The target is an EfeO-type cupredoxin-like domain-containing protein from a Chloroflexota bacterium.

Target sequence: MARRWTIRIAACLALFTLTACADGAQPERTPRPNEVQIFEPAGQPDRWTYTPNTLSVAAGTTVTFVNHGKEFHTVTSDDPGRLFDISLDTNKTATFTFAKVGMFAYHCGVHAQMTGVIRVCDGACG

Starting nanobody, numbered sequentially along the chain: QVQLVESGGGLVQAGDSLRLACAASGITSSIYMTGWFRQAPGKEREYIARIYVRGGSTYYADSVKGRYTISRDNAKNTAYLQMNSLKPEDTANYYCAALVRGSGSGGLSGYRYWGQGTQVTVSS

A model of the two together, with the target as the first chain:
């Protein structure tokens, strides 16, 4: 067993300080293909983000957004036309199909510092 | 930028039903969810129910689950709380609140806009 320990402060663990302090950080997960997750370390909203921050997919791919966290979020397009504004409820998933080649920046409508990008490629992303 | 007005409170007998309404005005397109809270005299405010504007997903506190139903009329920008089988313990001032775009929190602290409250009194 490879024990990859990091020293963590008592109030927050993304890879953790162990102690009597309860850590509300969501469990670490290996991302699935074409999946974006909410990263929501407890008590640290300035660190909240989407992971991976940039996801590259082929045109026509359906991306899955997953919220295993404890707060409501959205996936809201930065495009002027607001191409999407999707509710991402606690313990829910949401999907969007990216049909056009391009770079699609987005943010959380609740937490504007949470940002991400979907890079949509013509064919396989290389 | 959002105003909320509750209505429908009053004095009723134990076992009765009431329906509260929460009418929203202003920039109502910014609302992500509406919640209901209540506060009995001398007690802390209790989060009792909420409904998401999109998708209609609901939450109920255990104290009201099975007796209260939250709903929403999107055309009227109005949320409702149907309260059945009322008990004297349900006596409280009832508030609706809205969590909106840019609130900075998707949890309880994100409820930035509040109504003035409507009193519900349940006599035995």
């Amino acid at each position: 067993m490879a024990r990859r320990w990091t020293i963590r402060i008592a109030a927050c663990l993304a890879l953790f300080t162990l102690t009597a302090c309860a850590d509300g950080a969501q469990p670490e997960r290996t991302p699935r293909p074409n999946e974006v997750q909410i990263f929501e370390p407890a008590g640290q909203p300035d660190r909240w983000t989407y992971t991976p921050n940039t996801l590259s997919v082929a045109a026509g791919t359906t991306v899955t957004f997953v919220n295993h966290g404890k707060e409501f979020h959205t996936v809201t397009s930065d495009d002027p036309g607001r191409l999407f504004d999707i509710s991402l409820d606690t313990n829910k998933t949401a999907t969007f199909t990216f049909a056009k080649v391009g770079m699609f920046a987005y943010h959380c409508g609740v937490h504007a510092q949470m940002t991400g990008v979907i890079r949509v490629c013509d064919g396989a992303c290389g | 930028q959002v105003q909320l007005v509750e209505s429908g409170g009053g004095l009723v007998q134990a076992g009765d039903s009431l329906r509260l309404a929460c009418a929203a005005s202003g920039i109502t397109s910014s609302i992500y969810m509406t919640g209901w809270f209540r506060q009995a005299p001398g007690k802390e405010r209790e989060y009792i129910a909420r409904i998401y504007v999109r998708g209609g997903s609901t939450y109920y506190a255990d104290s009201v689950k099975g007796r209260y139903t939250i709903s929403r009329d999107n055309a009227k920008n109005t949320a409702y709380l149907q309260m059945n089988s009322l008990k004297p313990e349900d006596t409280a001032n009832y508030y609706c609140a809205a969590l909106v775009r840019g609130s900075g929190s998707g949890g309880l602290s994100g409820y930035r806009y509040w109504g003035q409250g409507t009193q519900v009194t349940v006599s035995s």

All structures and effects on binding here are computed predictions, not measurements.

## Variant 1

The binder's edits are Arg54 to Ile in CDR2, and Gly104 to Leu and Gly107 to Leu in CDR3. Arg54 grazes target Asp85 and Ser87, Gly104 makes a backbone-to-backbone hydrogen bond with target Val110, and Gly107 brushes target Glu71.

The predicted interaction loses much strength against the baseline, which is the starting design. No reliable pose emerges. Glycine allows backbone angles that other residues resist, so the leucines may distort CDR3.

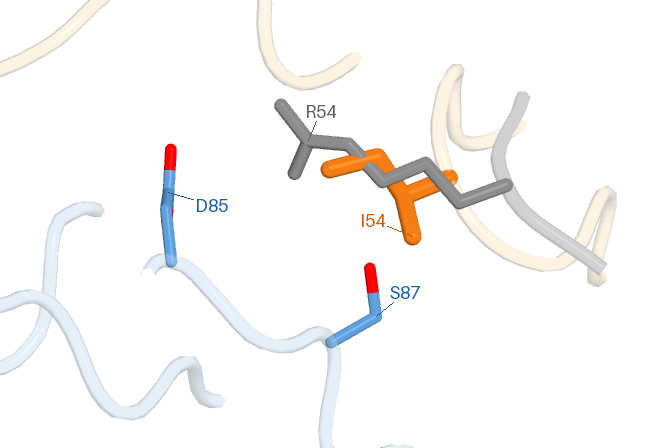
Arg54 to Ile near target Asp85 and Ser87, with the old side chain gray, the new one orange and target residues blue. Each close-up shows one of several predicted models, with close polar atoms joined by dashes; the description keeps to bonds found in a majority of the models.

## Variant 2

Arg101 goes to His, Ser103 to Tyr and Gly104 to Arg, all in CDR3. Arg101 forms a salt bridge with target Asp85 and rests against target Gly109, though it lies near the target's like-charged Arg82. Ser103 skims target Val110, whose backbone Gly104 bonds.

These edits give a badly compromised predicted affinity, with no dependable placement. Histidine, shorter and mostly neutral, probably cannot sustain the salt bridge, while the larger neighbors may crowd the loop.

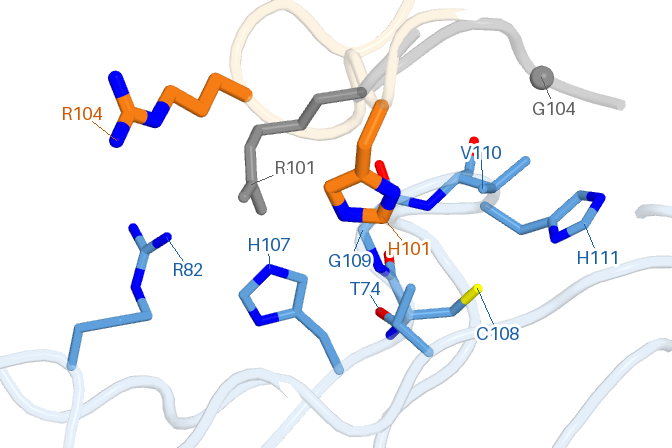
Arg101 to His and Gly104 to Arg, overlaid on the baseline pose near target Arg82, Gly109 and Val110.

## Variant 3

This variant combines Tyr32 to Val, Leu99 to Ile and Gly107 to Ala. Tyr32, in CDR1, nestles against target Phe72, Thr74, Gly109 and Val110. Leu99 and Gly107 only graze target Val110 and Glu71, respectively.

The complex is predicted to be far looser than the baseline's, and its geometry is uncertain. Valine cannot span the surface an aromatic ring covers, which is a plausible but unisolated cause.

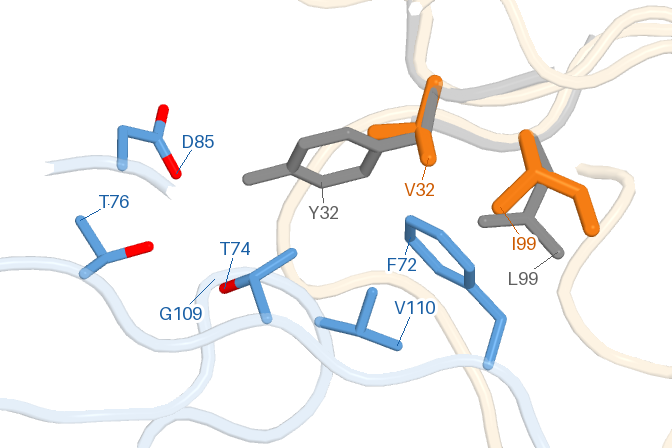
Tyr32 to Val and Leu99 to Ile, overlaid on the baseline pose near target Phe72, Thr74 and Val110.

## Variant 4

Arg101 goes to His, Gly104 to Ala and Gly107 to Ala. Arg101 pairs with target Asp85, Gly104 bonds to target Val110, and Gly107 brushes target Glu71.

Introducing these edits sharply lowers predicted affinity and leaves the pose unresolved. Even methyl groups may restrict this loop, although the lost arginine could equally be responsible.

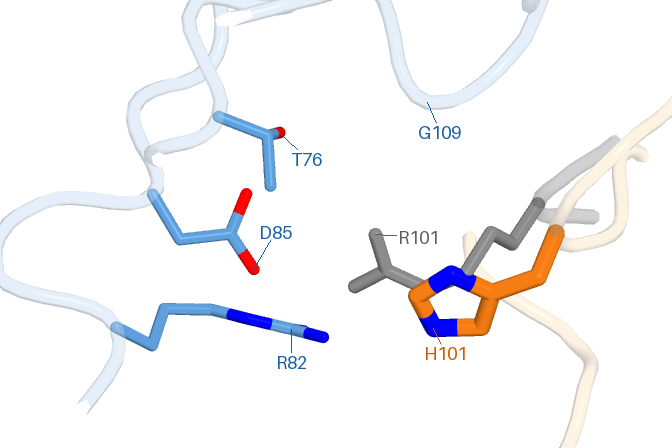
Arg101 to His near target Thr76, Arg82, Asp85 and Gly109.

## Variant 5

The edits are Arg54 to Leu and Gly106 to Leu. Arg54 lightly touches target Asp85 and Ser87, while the backbone of Gly106 hydrogen-bonds to target Glu71 and His111.

The modelled interaction is much weaker than the baseline's, with no trustworthy pose. Both leucines would face polar groups that their side chains cannot bond with, which may explain the loss.

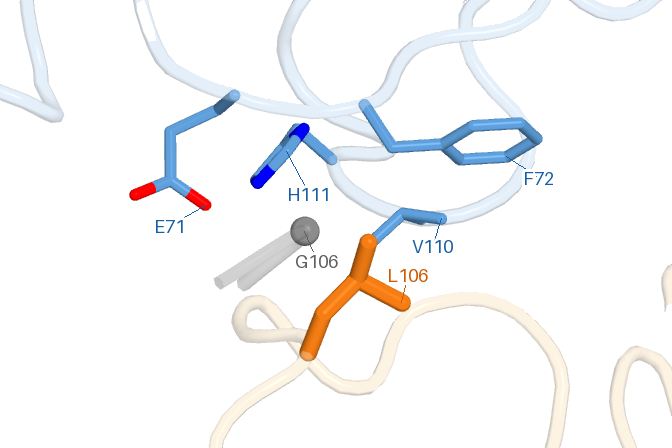
Gly106 to Leu near target Glu71, Phe72, Val110 and His111.

## Variant 6

Met33 goes to Phe, Tyr52 to Asn and Gly106 to Ser. Met33 and Tyr52 both lean on target Phe72, and Tyr52 also meets target Asp89. Gly106 bonds through its backbone to target Glu71 and His111.

Predicted affinity improves, and all three edits enter the baseline. Phe33 keeps the contact with target Phe72, while Asn52 only skims target Phe72, Ser87 and Asp89. Ser106 retains the backbone bond to target Glu71 but not to His111. It also fits against target Glu71 and Phe72, adding hydrogen bonds to the former and to the latter's backbone. A small hydroxyl side chain and a new aromatic pairing could both help, but their contributions cannot be separated.

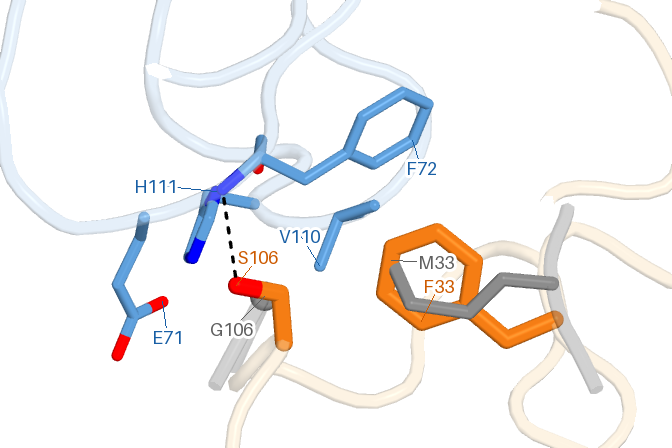
Gly106 to Ser and Met33 to Phe near target Glu71, Phe72, Val110 and His111.

## Variant 7

The edits are Tyr32 to Ser and Arg54 to Asn. Tyr32 covers target Phe72, Thr74, Gly109 and Val110, and in the new baseline Arg54 forms a salt bridge with target Asp85.

The complex is likely far looser, and no convincing pose appears. Losing the ring's coverage, the charge pair or both could account for this.

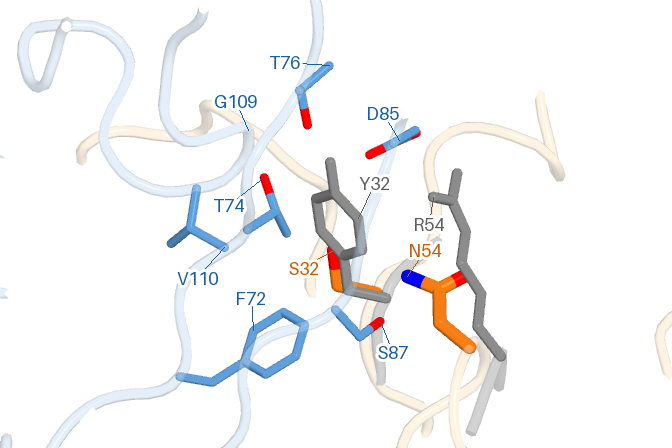
Tyr32 to Ser and Arg54 to Asn, overlaid on the baseline pose near target Phe72, Thr74 and Asp85.

## Variant 8

Gly102 goes to Ala and Ser106 to Ile. Gly102 bonds backbone to backbone with target Gly109, and Ser106 hydrogen-bonds to target Glu71 and Phe72.

These edits greatly lower expected affinity, leaving the binder's position unclear. Isoleucine lacks serine's hydroxyl, and alanine may hinder the close approach of the two backbones.

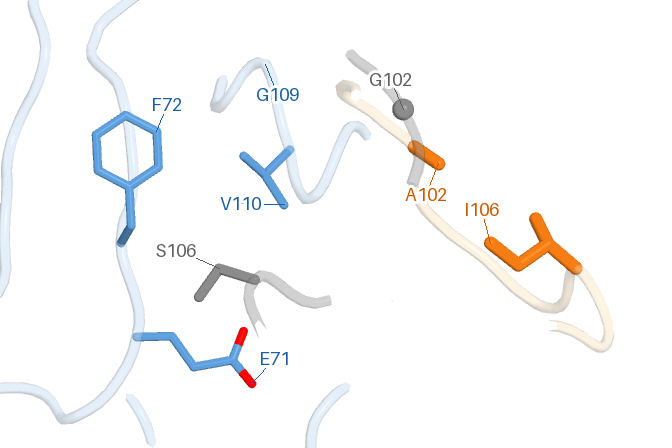
Ser106 to Ile and Gly102 to Ala, overlaid on the baseline pose near target Glu71, Phe72 and Gly109.

## Variant 9

Here the edits are Phe33 to Tyr and Ser103 to Pro. Phe33 lies against target Phe72, and Ser103 grazes target Val110.

The predicted interaction falls far below the baseline's strength, without a settled pose. Proline may bend the backbone between the binder's two bonded glycines, or the added hydroxyl may fit poorly at position 33.

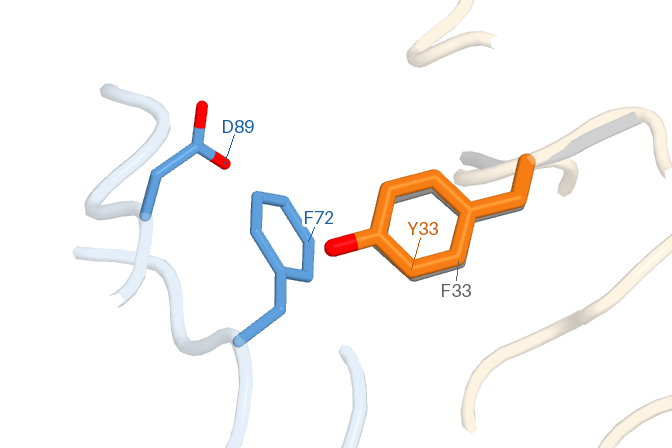
Phe33 to Tyr, overlaid on the baseline pose near target Phe72 and Asp89.

## Variant 10

Gly102 goes to Tyr, Gly104 to Tyr and Ser106 to Trp. The glycines bond to the backbone of target Gly109 and Val110, and Ser106 to target Glu71 and Phe72.

Computed affinity is severely compromised, and no reliable arrangement emerges. Three large rings probably cannot fit where the loop runs so close to the target.

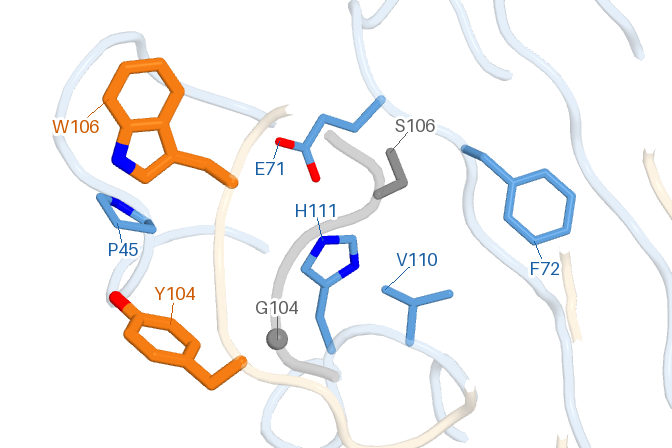
Ser106 to Trp and Gly104 to Tyr, overlaid on the baseline pose near target Glu71, Phe72 and Val110.

## Variant 11

The edits are Arg54 to Leu and Gly104 to Ser. Arg54 pairs with target Asp85, and Gly104 with the backbone of target Val110.

The complex is predicted to be much looser, with its pose in doubt. Leucine cannot make the salt bridge, and serine's apparent fit at position 106 need not transfer to 104, where the backbone may require glycine.

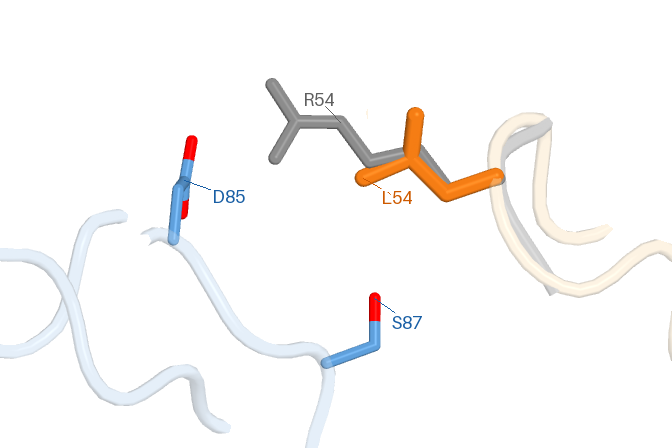
Arg54 to Leu, overlaid on the baseline pose near target Asp85 and Ser87.

## Variant 12

Phe33 goes to Trp, Arg101 to Asn and Gly104 to Asn. Phe33 contacts target Phe72, and Gly104 bonds to target Val110. In this baseline, Arg101 hydrogen-bonds to target His107 and rests on Gly109, still near Arg82.

Introducing these edits cuts predicted affinity steeply and yields no dependable pose. Tryptophan may be too large, and asparagine too short at 101 or too restrictive at 104.

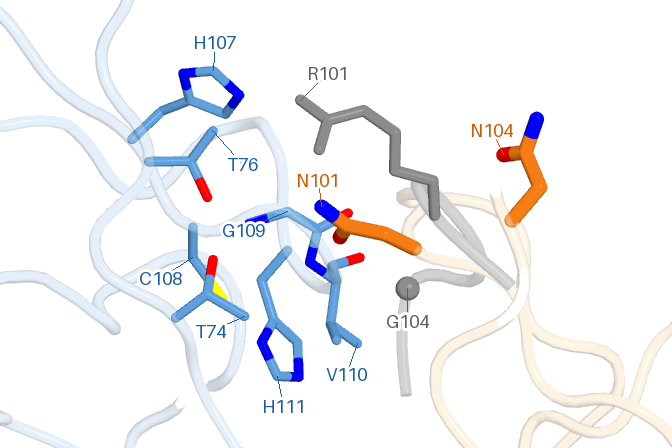
Arg101 to Asn and Gly104 to Asn, overlaid on the baseline pose near target His107, Gly109 and Val110.

## Variant 13

Gly55 goes to Asn and Ser57 to Asp, both in CDR2. Gly55 has no consistent target contact, while Ser57 hydrogen-bonds to target Asp89.

The predicted interaction gains strength over the baseline, and both edits are carried forward. Asn55 brushes target Ser87, and Asp57 forms a salt bridge with target Lys92. Two unedited binder residues now engage target Asp89, Arg50 through a salt bridge and Tyr59 through a hydrogen bond. Better charge matching across this patch probably helps, although neither edit is tested alone.

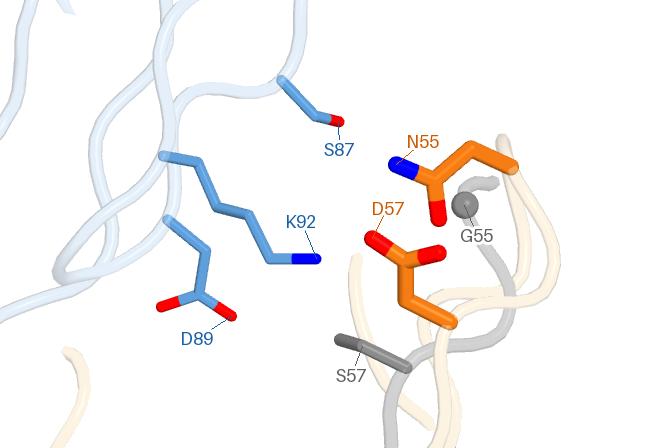
Ser57 to Asp and Gly55 to Asn near target Ser87, Asp89 and Lys92.

## Variant 14

The edits are Gly102 to Ser and Ser103 to Asp. Gly102 bonds to the backbone of target Gly109, and Ser103 skims target Val110.

Expected affinity is heavily compromised, and the placement is uncertain. Serine may disturb the backbone pairing, while aspartate would bring a charge beside a nonpolar valine.

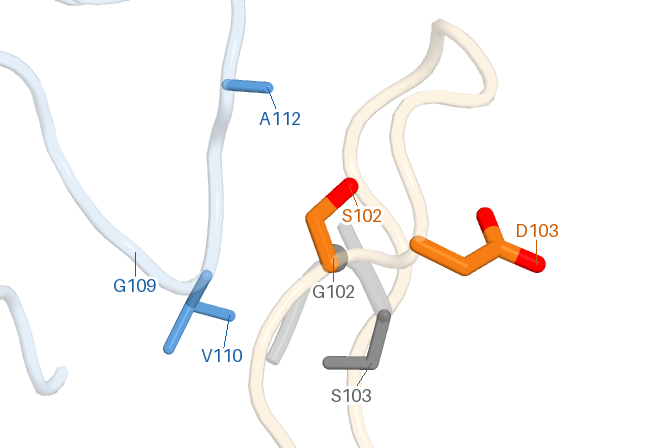
Gly102 to Ser and Ser103 to Asp near target Gly109, Val110 and Ala112.

## Variant 15

Arg101 goes to Tyr, Gly102 to Ile and Ser106 to Arg. Arg101 lies against target Gly109 near Arg82, Gly102 bonds to that same glycine, and Ser106 bonds to target Glu71 and Phe72.

The modelled complex is far looser, with no credible pose. Arg106 could in principle pair with target Glu71, but crowding along the loop may outweigh any attraction.

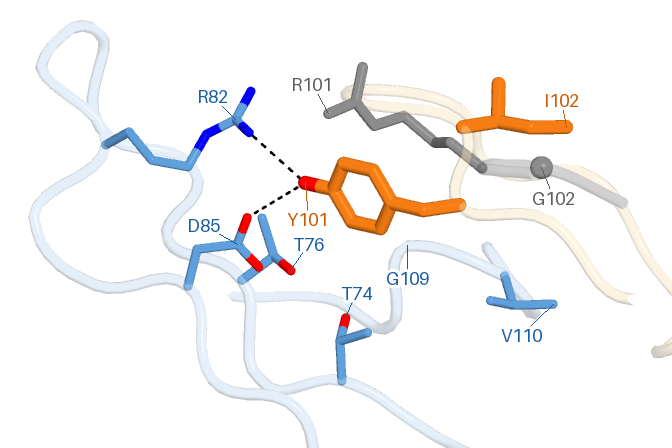
Arg101 to Tyr and Gly102 to Ile near target Arg82, Asp85, Gly109 and Val110.

## Variant 16

Arg50 goes to Tyr, Ser103 to Tyr and Ser105 to His. Arg50 makes a salt bridge with target Asp89. Ser103 grazes target Val110, and Ser105 lightly touches target Glu71, Val110 and His111.

These edits lower predicted affinity drastically, leaving the pose undetermined. Tyrosine removes the charge pairing at 50, and the two added rings may obstruct CDR3.

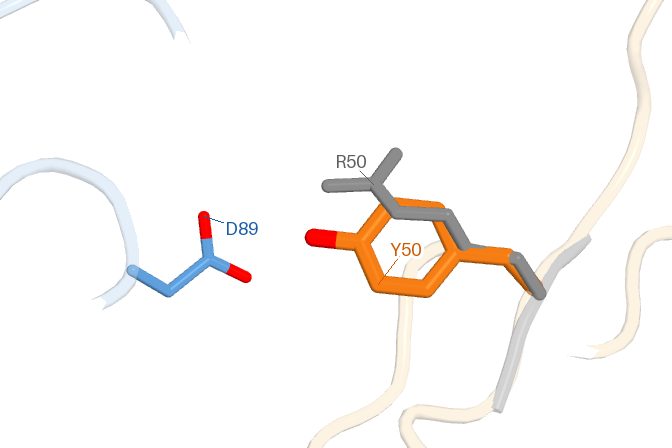
Arg50 to Tyr, overlaid on the baseline pose near target Asp89.

## What the target wants

The best design is variant 13, carrying Met33 to Phe, Tyr52 to Asn, Gly55 to Asn, Ser57 to Asp and Gly106 to Ser. It is predicted to bind far better than the start, with a confidently modelled interface.

Final sequence: QVQLVESGGGLVQAGDSLRLACAASGITSSIYFTGWFRQAPGKEREYIARINVRNGDTYYADSVKGRYTISRDNAKNTAYLQMNSLKPEDTANYYCAALVRGSGSSGLSGYRYWGQGTQVTVSS

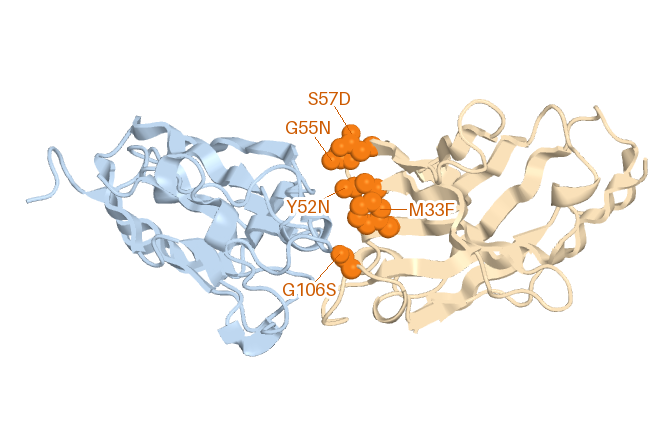
The final complex, with the target pale blue, the binder pale orange and side chains that differ from the start as orange spheres.

In CDR1, the predictions favor aromatic rings: Tyr32 across target Phe72, Thr74, Gly109 and Val110, and Phe33 against target Phe72. In CDR2 they favor complementary charges and polar groups. Arg50 and Tyr59 engage target Asp89, Asn52 hydrogen-bonds to target Ser87, Arg54 pairs with target Asp85, and Asp57 pairs with target Lys92.

In CDR3 they favor Arg101 against target Gly109, followed by a slender loop. Gly102 and Gly104 bond to the backbone of target Gly109 and Val110, and a small, polar Ser106 meets target Glu71 and Phe72.

Every variant combines edits, so the warnings for individual positions remain inferences. The predictions argue against shrinking Tyr32, enlarging Phe33, or replacing Arg50, Arg54 or Arg101, even though the latter two lie near target Arg82. Above all, they disfavor any side chain at 102 or 104 and added bulk along binder positions 102 to 107.